The target is a polymerase beta nucleotidyltransferase domain-containing protein from the Patescibacteria group.

Target sequence: MKKISKAKIKEIAEKYDINTVYLFGSQAIGDIHENSDYDFAAQFSENIKENKYFDLKLKIMSDIMRLVKSDKVDLVILNEQKSPLALKYRIIKDGKVLFVDDDIKRSRMETRIMSFYFDRQAHLQSLGLASV

Starting minibinder: SKEERAKKVKEALENYKKGQKEAADALEKVMAALSSDASEEEKKEAKEELGKLVEKLKEKFEELKEYLEKDPKYKELLEDIVGQFAGIQAAVS

Computed backbone of the complex, before any changes:
């Protein structure tokens, strides 16, 4: 029974200027095992420059590892274009929001991700590649 | 009041987001049917469900749009939502 403290998540988010924190994967759907991974996603504030994302990601993961007392932590940065679109879609669709600062900024990002996903799927359908 | 308008925007936005997720689920069903040995009847049912959900989403979109138009702080969110819904409609036509 490993609970994730929303108060501690809020402290981490404020420390690193994170607008939104999500929990997804097995922990979000309640399929928890002793060795289950902890899958988090973060939306950085627009003030955070892209060249800072890597160093901040490592620091945030370290703080989260201490919080959940596990080194099996993944962190997806939703601001990064290189992150897979299908993964971002699953995070915003099925993930749990653990913290949000500005809900308008969260909603704009989620809207754009959903738009890209719909457009990609419709494009694949028109080409007969929907199987993938 | 300002608080009442913000509450209405939040409610309308959540209703729109819920409908959007339902439409996305229906689109995934259409794509799954197209990539399988699904019968023509199964494909038709999936497309009909997607169409119904997009029509329901249109109602939620119009309500949300009315609230967002009233306050300039939502201008960029409104532009995103309008573009998104236009894309969804195009995908189902």
């Amino acid at each position: 029974m490993k609970k994730i403290s929303k108060a501690k998540i809020k402290e981490i988010a404020e420390k690193y200027d994170i607008n939104t924190v999500y929990l997804f994967g097995s922990q979000a759907i309640g399929d928890i095992h002793e060795n289950s991974d902890y899958d988090f996603a973060a939306q950085f504030s627009e003030n955070i420059k892209e060249n800072k994302y890597f160093d901040l990601k490592l620091k945030i993961m370290s703080d989260i590892m201490r919080l959940v007392k596990s080194d099996k932590v993944d962190l997806v940065i939703l601001n990064e274009q290189k992150s897979p679109l299908a993964l971002k879609y699953r995070i915003i669709k099925d993930g749990k929001v653990l913290f949000v600062d500005d809900d308008i900024k969260r909603s704009r990002m989620e809207t754009r991700i959903m738009s890209f996903y719909f457009d990609r799927q419709a494009h694949l359908q028109s080409l007969g590649l929907a199987s993938v | 009041s300002k608080e009442e308008r913000a509450k209405k925007v939040k409610e309308a936005l959540e209703n729109y987001k819920k409908g959007q997720k339902e439409a996305a689920d229906a689109l995934e069903k259409v794509m799954a049917a197209l990539s399988s040995d699904a019968s023509e009847e199964e494909k038709k049912e999936a497309k009909e469900e997607l169409g119904k959900l997009v029509e329901k989403l249109k109602e939620k979109f119009e309500e949300l749009k009315e609230y967002l138009e009233k306050d300039p702080k939502y201008k960029e969110l409104l532009e995103d939502i309008v573009g998104q819904f236009a894309g969804i409609q195009a995908a189902v036509s």

All structures here, and all verdicts on whether a mutation helps, hurts or preserves binding, are computed rather than measured.

## Round 1: E28M

E28, on the binder's first helix, hydrogen-bonds to target Y89 and Y117, leans on Y89 and pairs with R90. In the prediction, E28M leaves the binder about as potent as the starting sequence, which remains the working design. The methionine lies against target Y117 and Q121, so its long nonpolar side chain may recover through packing what it gives up in polar bonds.

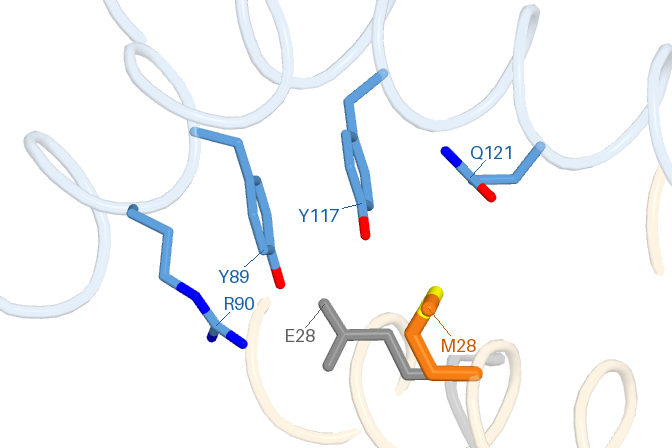
E28M near target Y89, R90, Y117 and Q121, with the old side chain gray, the new one orange and target residues blue. Here and below, any dashes link polar atoms that lie close in one sampled model; the text counts only contacts that most of the models share.

## Round 2: D80N

On the binder's third helix, D80 forms salt bridges with target R108 and R112. For the D80N variant, predicted binding strength falls sharply, and the mutation is dropped. The binder can no longer be placed on the target with confidence. Asparagine is nearly the same shape as aspartate, which points to negative charge as what these arginines need.

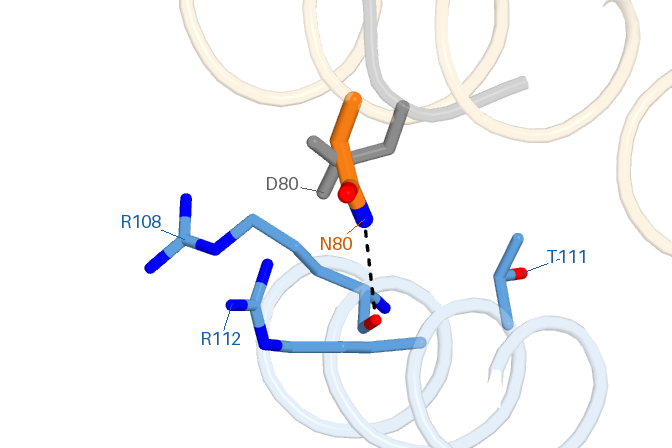
D80N with target R108, T111 and R112.

## Round 3: E14Q

Binder E14, on the first helix, pairs with target R106 but also sits near the like-charged D103. Versus the working design, E14Q is predicted to bind about equally well, and we keep the glutamate. The glutamine makes no lasting contact. Removing the charge probably cancels an attraction and a repulsion together.

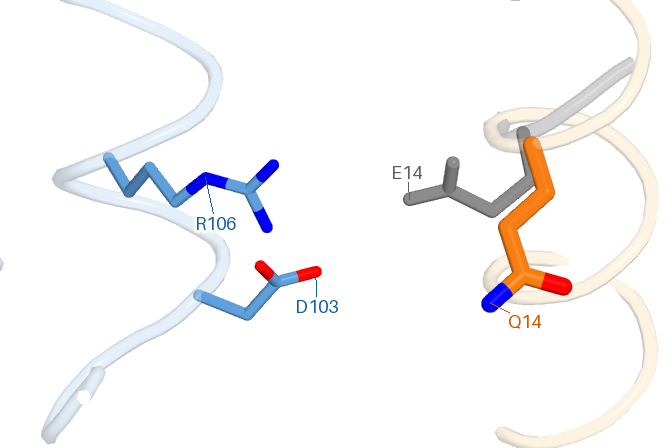
E14Q with target D103 and R106.

## Round 4: Q84L

Q84, on the binder's third helix, rests on target T111 and S115 and hydrogen-bonds to the T111 backbone. The modelled complex bearing Q84L is much tighter, and this becomes the working design.

Leucine still touches T111 and S115 and now also reaches M114 and F118. This largely nonpolar stretch of target helix probably suits a hydrophobic side chain better than an amide. Elsewhere, binder K17 switches its salt bridge from target E110 to D103, and binder E28 gains one with K93.

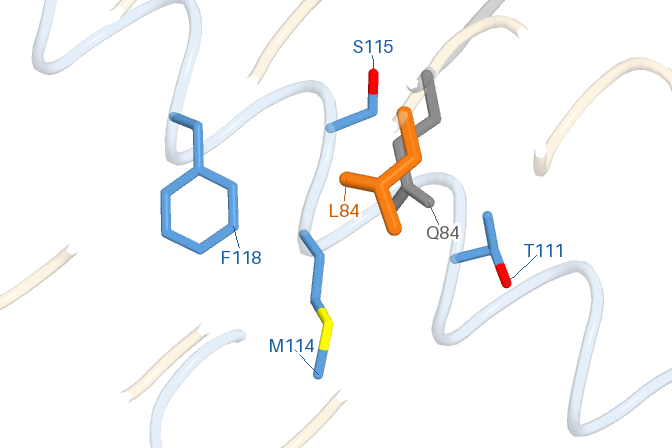
Q84L with target T111, M114, S115 and F118.

## Round 5: E28N

Binder E28 now pairs with target K93 while packing against and hydrogen-bonding to Y89. If E28N is made, the binder is expected to bind much worse, so E28 stays. Asparagine hydrogen-bonds to target Y89 and Y117 but loses the salt bridge and the packing. Since uncharged methionine was tolerated earlier, the trouble may be losing length and charge at once.

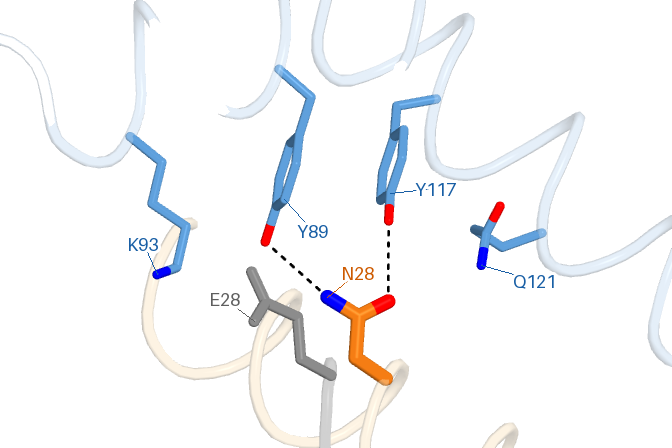
E28N with target Y89, K93, Y117 and Q121.

## Round 6: Q20M+K21I

On the binder's first helix, Q20 lies against target M114, and K21 only grazes I92 and K93. The Q20M+K21I variant's affinity is estimated to be close to that of the working design, which is retained. M20 contacts target M114 and F118, and I21 rests on K93. The binder also shifts, losing the bond from its E28 to target Y89, so the extra packing may be offset by that rearrangement.

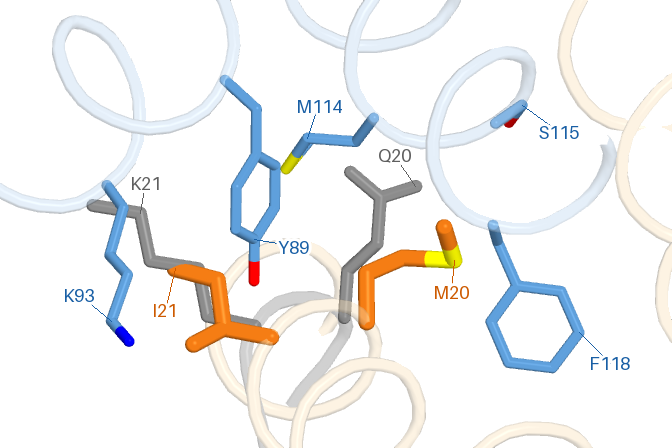
Q20M+K21I with target K93, M114 and F118, the old binder laid onto the new pose.

## Round 7: L77Y+I81Q

On the binder's third helix, L77 sits against target I104, S107 and R108, while I81 just brushes T111. L77Y+I81Q is predicted to make the binder more potent, and both mutations join Q84L in the working design.

Tyrosine keeps the leucine's contacts and adds a hydrogen bond to target S107, while glutamine packs against and bonds to T111. Binder Q20 also gains a bond to T111, and binder L13 settles onto target D103 and I104. Satisfying the serine and threonine hydroxyls while preserving packing is a plausible explanation, though this round cannot divide the credit.

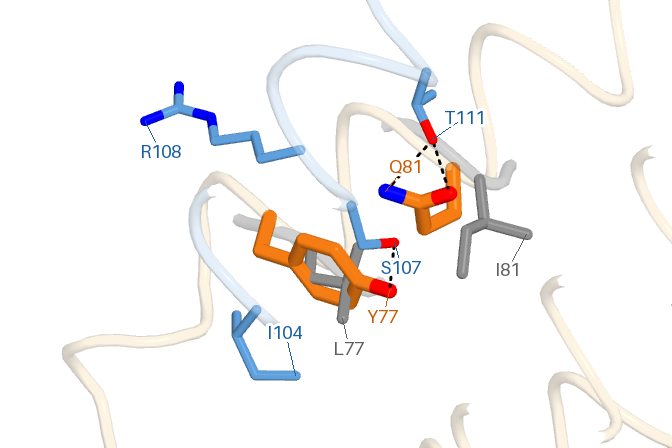
L77Y+I81Q with target I104, S107, R108 and T111.

## Round 8: L13R+S36K

L13, on the binder's first helix, touches target D103 and I104, whereas S36 is in a loop with no regular target contact. With L13R+S36K, computed binding strength drops steeply, and neither is kept. R13 forms a salt bridge with D103 but leaves I104, and binder Q20 loses its hold on target T111 and M114. K36 makes no stable contact, so suspicion falls on the arginine, without proof.

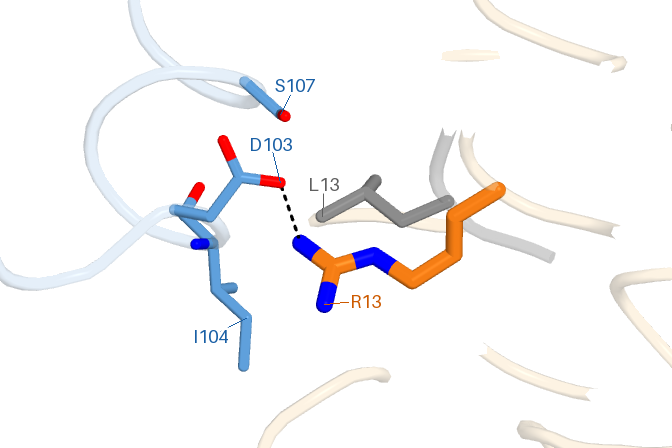
L13R with target D103, I104 and S107.

## Round 9: L13R

Here L13R is made alone, replacing the binder leucine that rests on target D103 and I104. Against the working design, it is predicted to bind far worse and is rejected. The arginine pairs with D103 and hydrogen-bonds to target S107, yet the leucine's packing is gone and binder Q20 again lets go of T111 and M114. New polar bonds apparently do not repay the loss of a snug nonpolar fit.

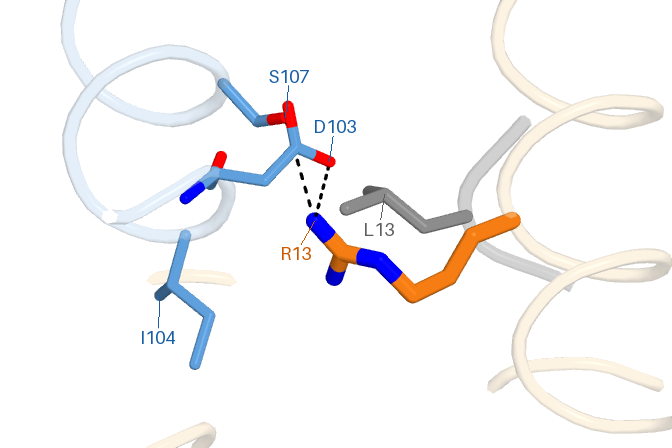
L13R on its own, with target D103, I104 and S107.

## Round 10: A46V

A46 is on the binder's second helix and makes no persistent contact with the target. The predicted complex bearing A46V is about as tight as before, and the working design is unchanged. Valine does not engage the target either, so its extra bulk presumably has nothing to act on at the interface.

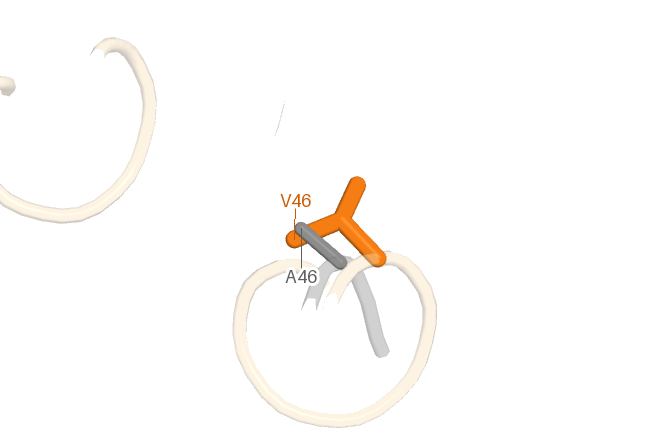
A46V, with no target residue near enough to draw.

## Round 11: Y77L

Binder Y77 covers target I104, S107 and R108 and hydrogen-bonds to S107. If Y77L is made, restoring the original leucine while keeping Q81, the binder is predicted to bind far more weakly, so the tyrosine stays.

Leucine contacts only S107 and R108. Binder Y74 also comes off target I104, and binder Q81 off T111. Tyrosine therefore matters in this background, probably both for its own contacts and for seating the helix so that its neighbours can make theirs.

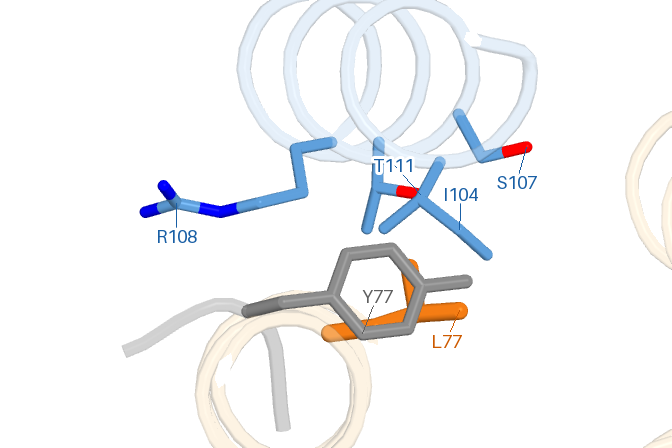
Y77L with target I104, S107, R108 and T111.

## Round 12: L13R+M31V

Binder L13 lies on target D103 and I104. Farther along the first helix, M31 packs against target F118, Q121 and A122, with a backbone hydrogen bond to Q125. The affinity of L13R+M31V is estimated to be far below that of the working design, and both are discarded. R13 again bonds to D103 and S107, while the shorter V31 scarcely reaches Q121. L13R alone is already very costly, so the valine's share is unclear.

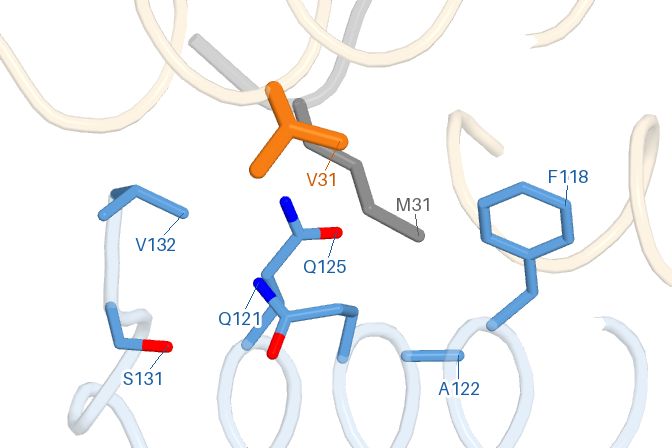
M31V with target F118, Q121, A122 and Q125.

## Round 13: Q20M+E28N

Binder Q20 hydrogen-bonds to target T111 and touches M114, while binder E28 engages Y89 and K93. Q20M+E28N renders the binder much less potent in the prediction and is not adopted. M20 keeps only the M114 contact, and N28 only a hydrogen bond to Y89. Each position gives up a polar partner, and either loss could contribute, though E28N was damaging by itself in round 5.

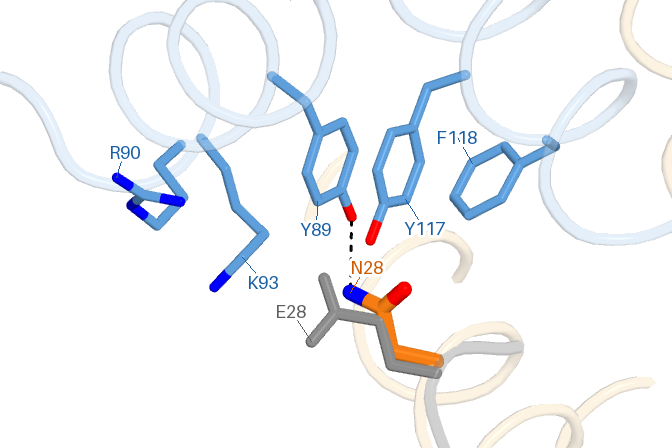
E28N with target Y89, K93 and Y117.

## Round 14: E28N+M31V

These positions are a turn apart on the binder's first helix, E28 facing target Y89 and K93, and M31 facing F118, Q121, A122 and Q125. For E28N+M31V, predicted binding strength declines, and the working design stands.

N28 both bonds to and packs against Y89 but loses K93, and V31 only skims Q121. Binder A24 gains contact with Y89. The retained packing on that tyrosine may explain why the drop is milder than in the other E28N variants.

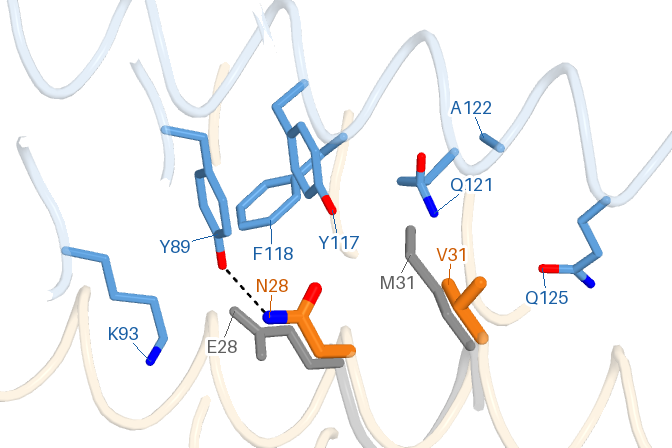
E28N+M31V with target Y89, K93, F118, Q121, A122 and Q125.

## Round 15: L13R+D25E

On the binder's first helix, L13 contacts target D103 and I104, and D25 forms a salt bridge with K93. Compared with the working design, L13R+D25E is expected to bind much worse, so neither carries forward. R13 keeps only a salt bridge to D103, and E25, despite its unchanged charge, hardly meets K93. The longer acid may be poorly placed, but the arginine could account for the whole result.

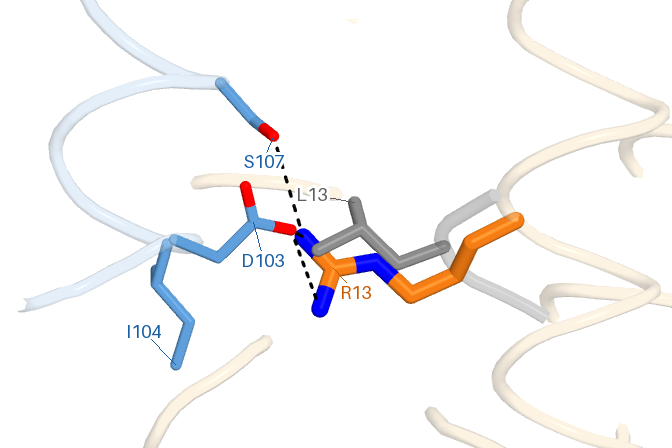
L13R with target D103, I104 and S107.

## Round 16: L13A+K21Y

Binder L13 packs against target D103 and I104, while binder K21 makes only glancing contact with I92 and K93. The modelled complex bearing L13A+K21Y is far looser, and the pair is set aside.

Alanine loses touch with the target. Tyrosine spreads over target Y89, K93 and M114 and bonds to the I92 backbone, but the binder shifts, and its K17, Q20 and E28 lose their bonds to target D103, T111 and Y89, respectively. The missing leucine, the bulky ring or both could be responsible.

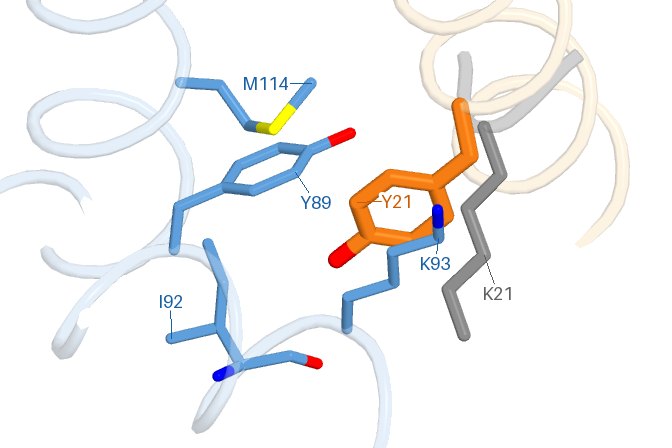
K21Y with target Y89, I92, K93 and M114, the old binder laid onto the new pose.

## Round 17: L84M

Binder L84 sits against target T111, M114, S115 and F118. With L84M, the binder is predicted to bind about equally well, and leucine is retained. Methionine packs only against T111, so the contacts do not explain the tolerance. Nonpolar character may matter more here than exact shape.

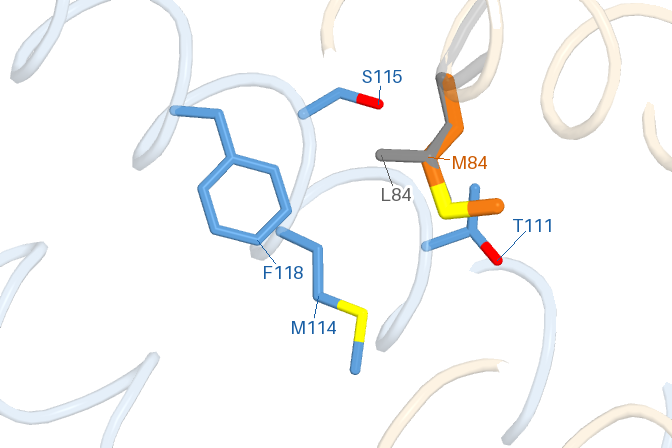
L84M with target T111, M114, S115 and F118.

## Round 18: Q20M

Binder Q20 hydrogen-bonds to target T111 and lies against M114. The Q20M variant's affinity is estimated to be lower than that of the working design, so glutamine stays. Methionine preserves the M114 contact but cannot replace the hydrogen bond, which is the likely cost. This fits round 6, where Q20M was tolerated alongside K21I before that bond had formed.

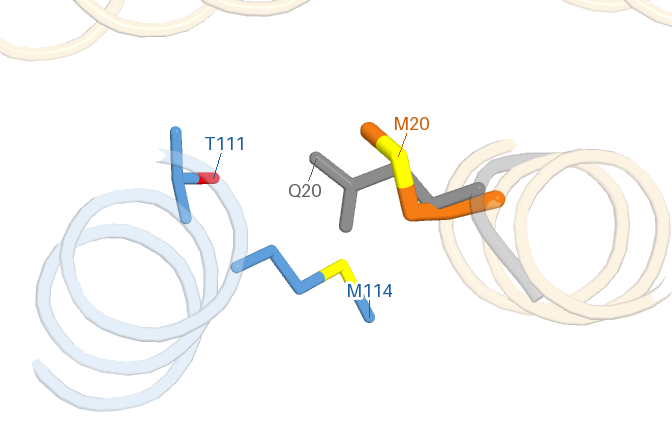
Q20M with target T111 and M114.

## The final design

The best design carries L77Y+I81Q+Q84L, all on the third helix. It has a confidently modelled interface and is predicted to bind far better than the starting binder.

Final sequence: SKEERAKKVKEALENYKKGQKEAADALEKVMAALSSDASEEEKKEAKEELGKLVEKLKEKFEELKEYLEKDPKYKEYLEDQVGLFAGIQAAVS

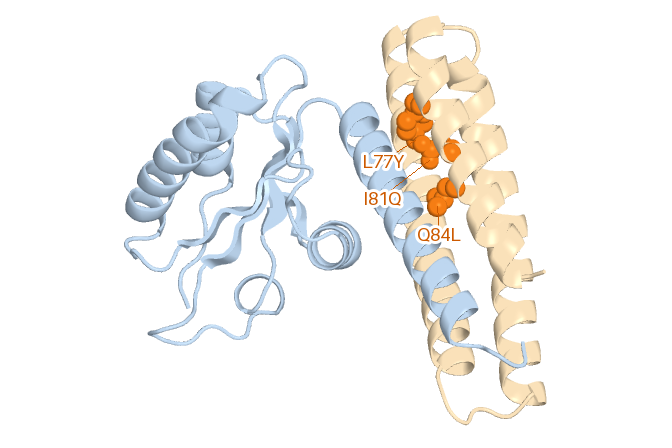
The final complex, with the target pale blue, the binder pale orange and the side chains that differ from the start as orange spheres.

## What this target wants

The predictions favor a binder that lays its first and third helices along the target's helical surface. On the third helix, they favor an acid at 80 for target R108 and R112, and leucine or methionine at 84, by the patch from T111 to F118. Tyrosine at 77 supplies both packing and a bond to target S107. It works together with glutamine at 81, whose separate benefit is unproven.

On the first helix, they favor leucine at 13 against target D103 and I104, glutamine at 20 for T111, and a long side chain at 28 near Y89, either glutamate or, in the starting background, methionine. Binder D25 and M31 are reasonable to keep, though neither was changed alone. Positions 14 and 46 tolerated the substitutions tried.

The changes to avoid are neutralizing binder D80, putting arginine at 13, shortening 28 to asparagine, and removing the hydrogen-bonding side chains at 20 or 77 once their bonds are established. A new salt bridge or a larger contact patch is no guarantee of better predicted binding when neighbouring contacts are lost along the way.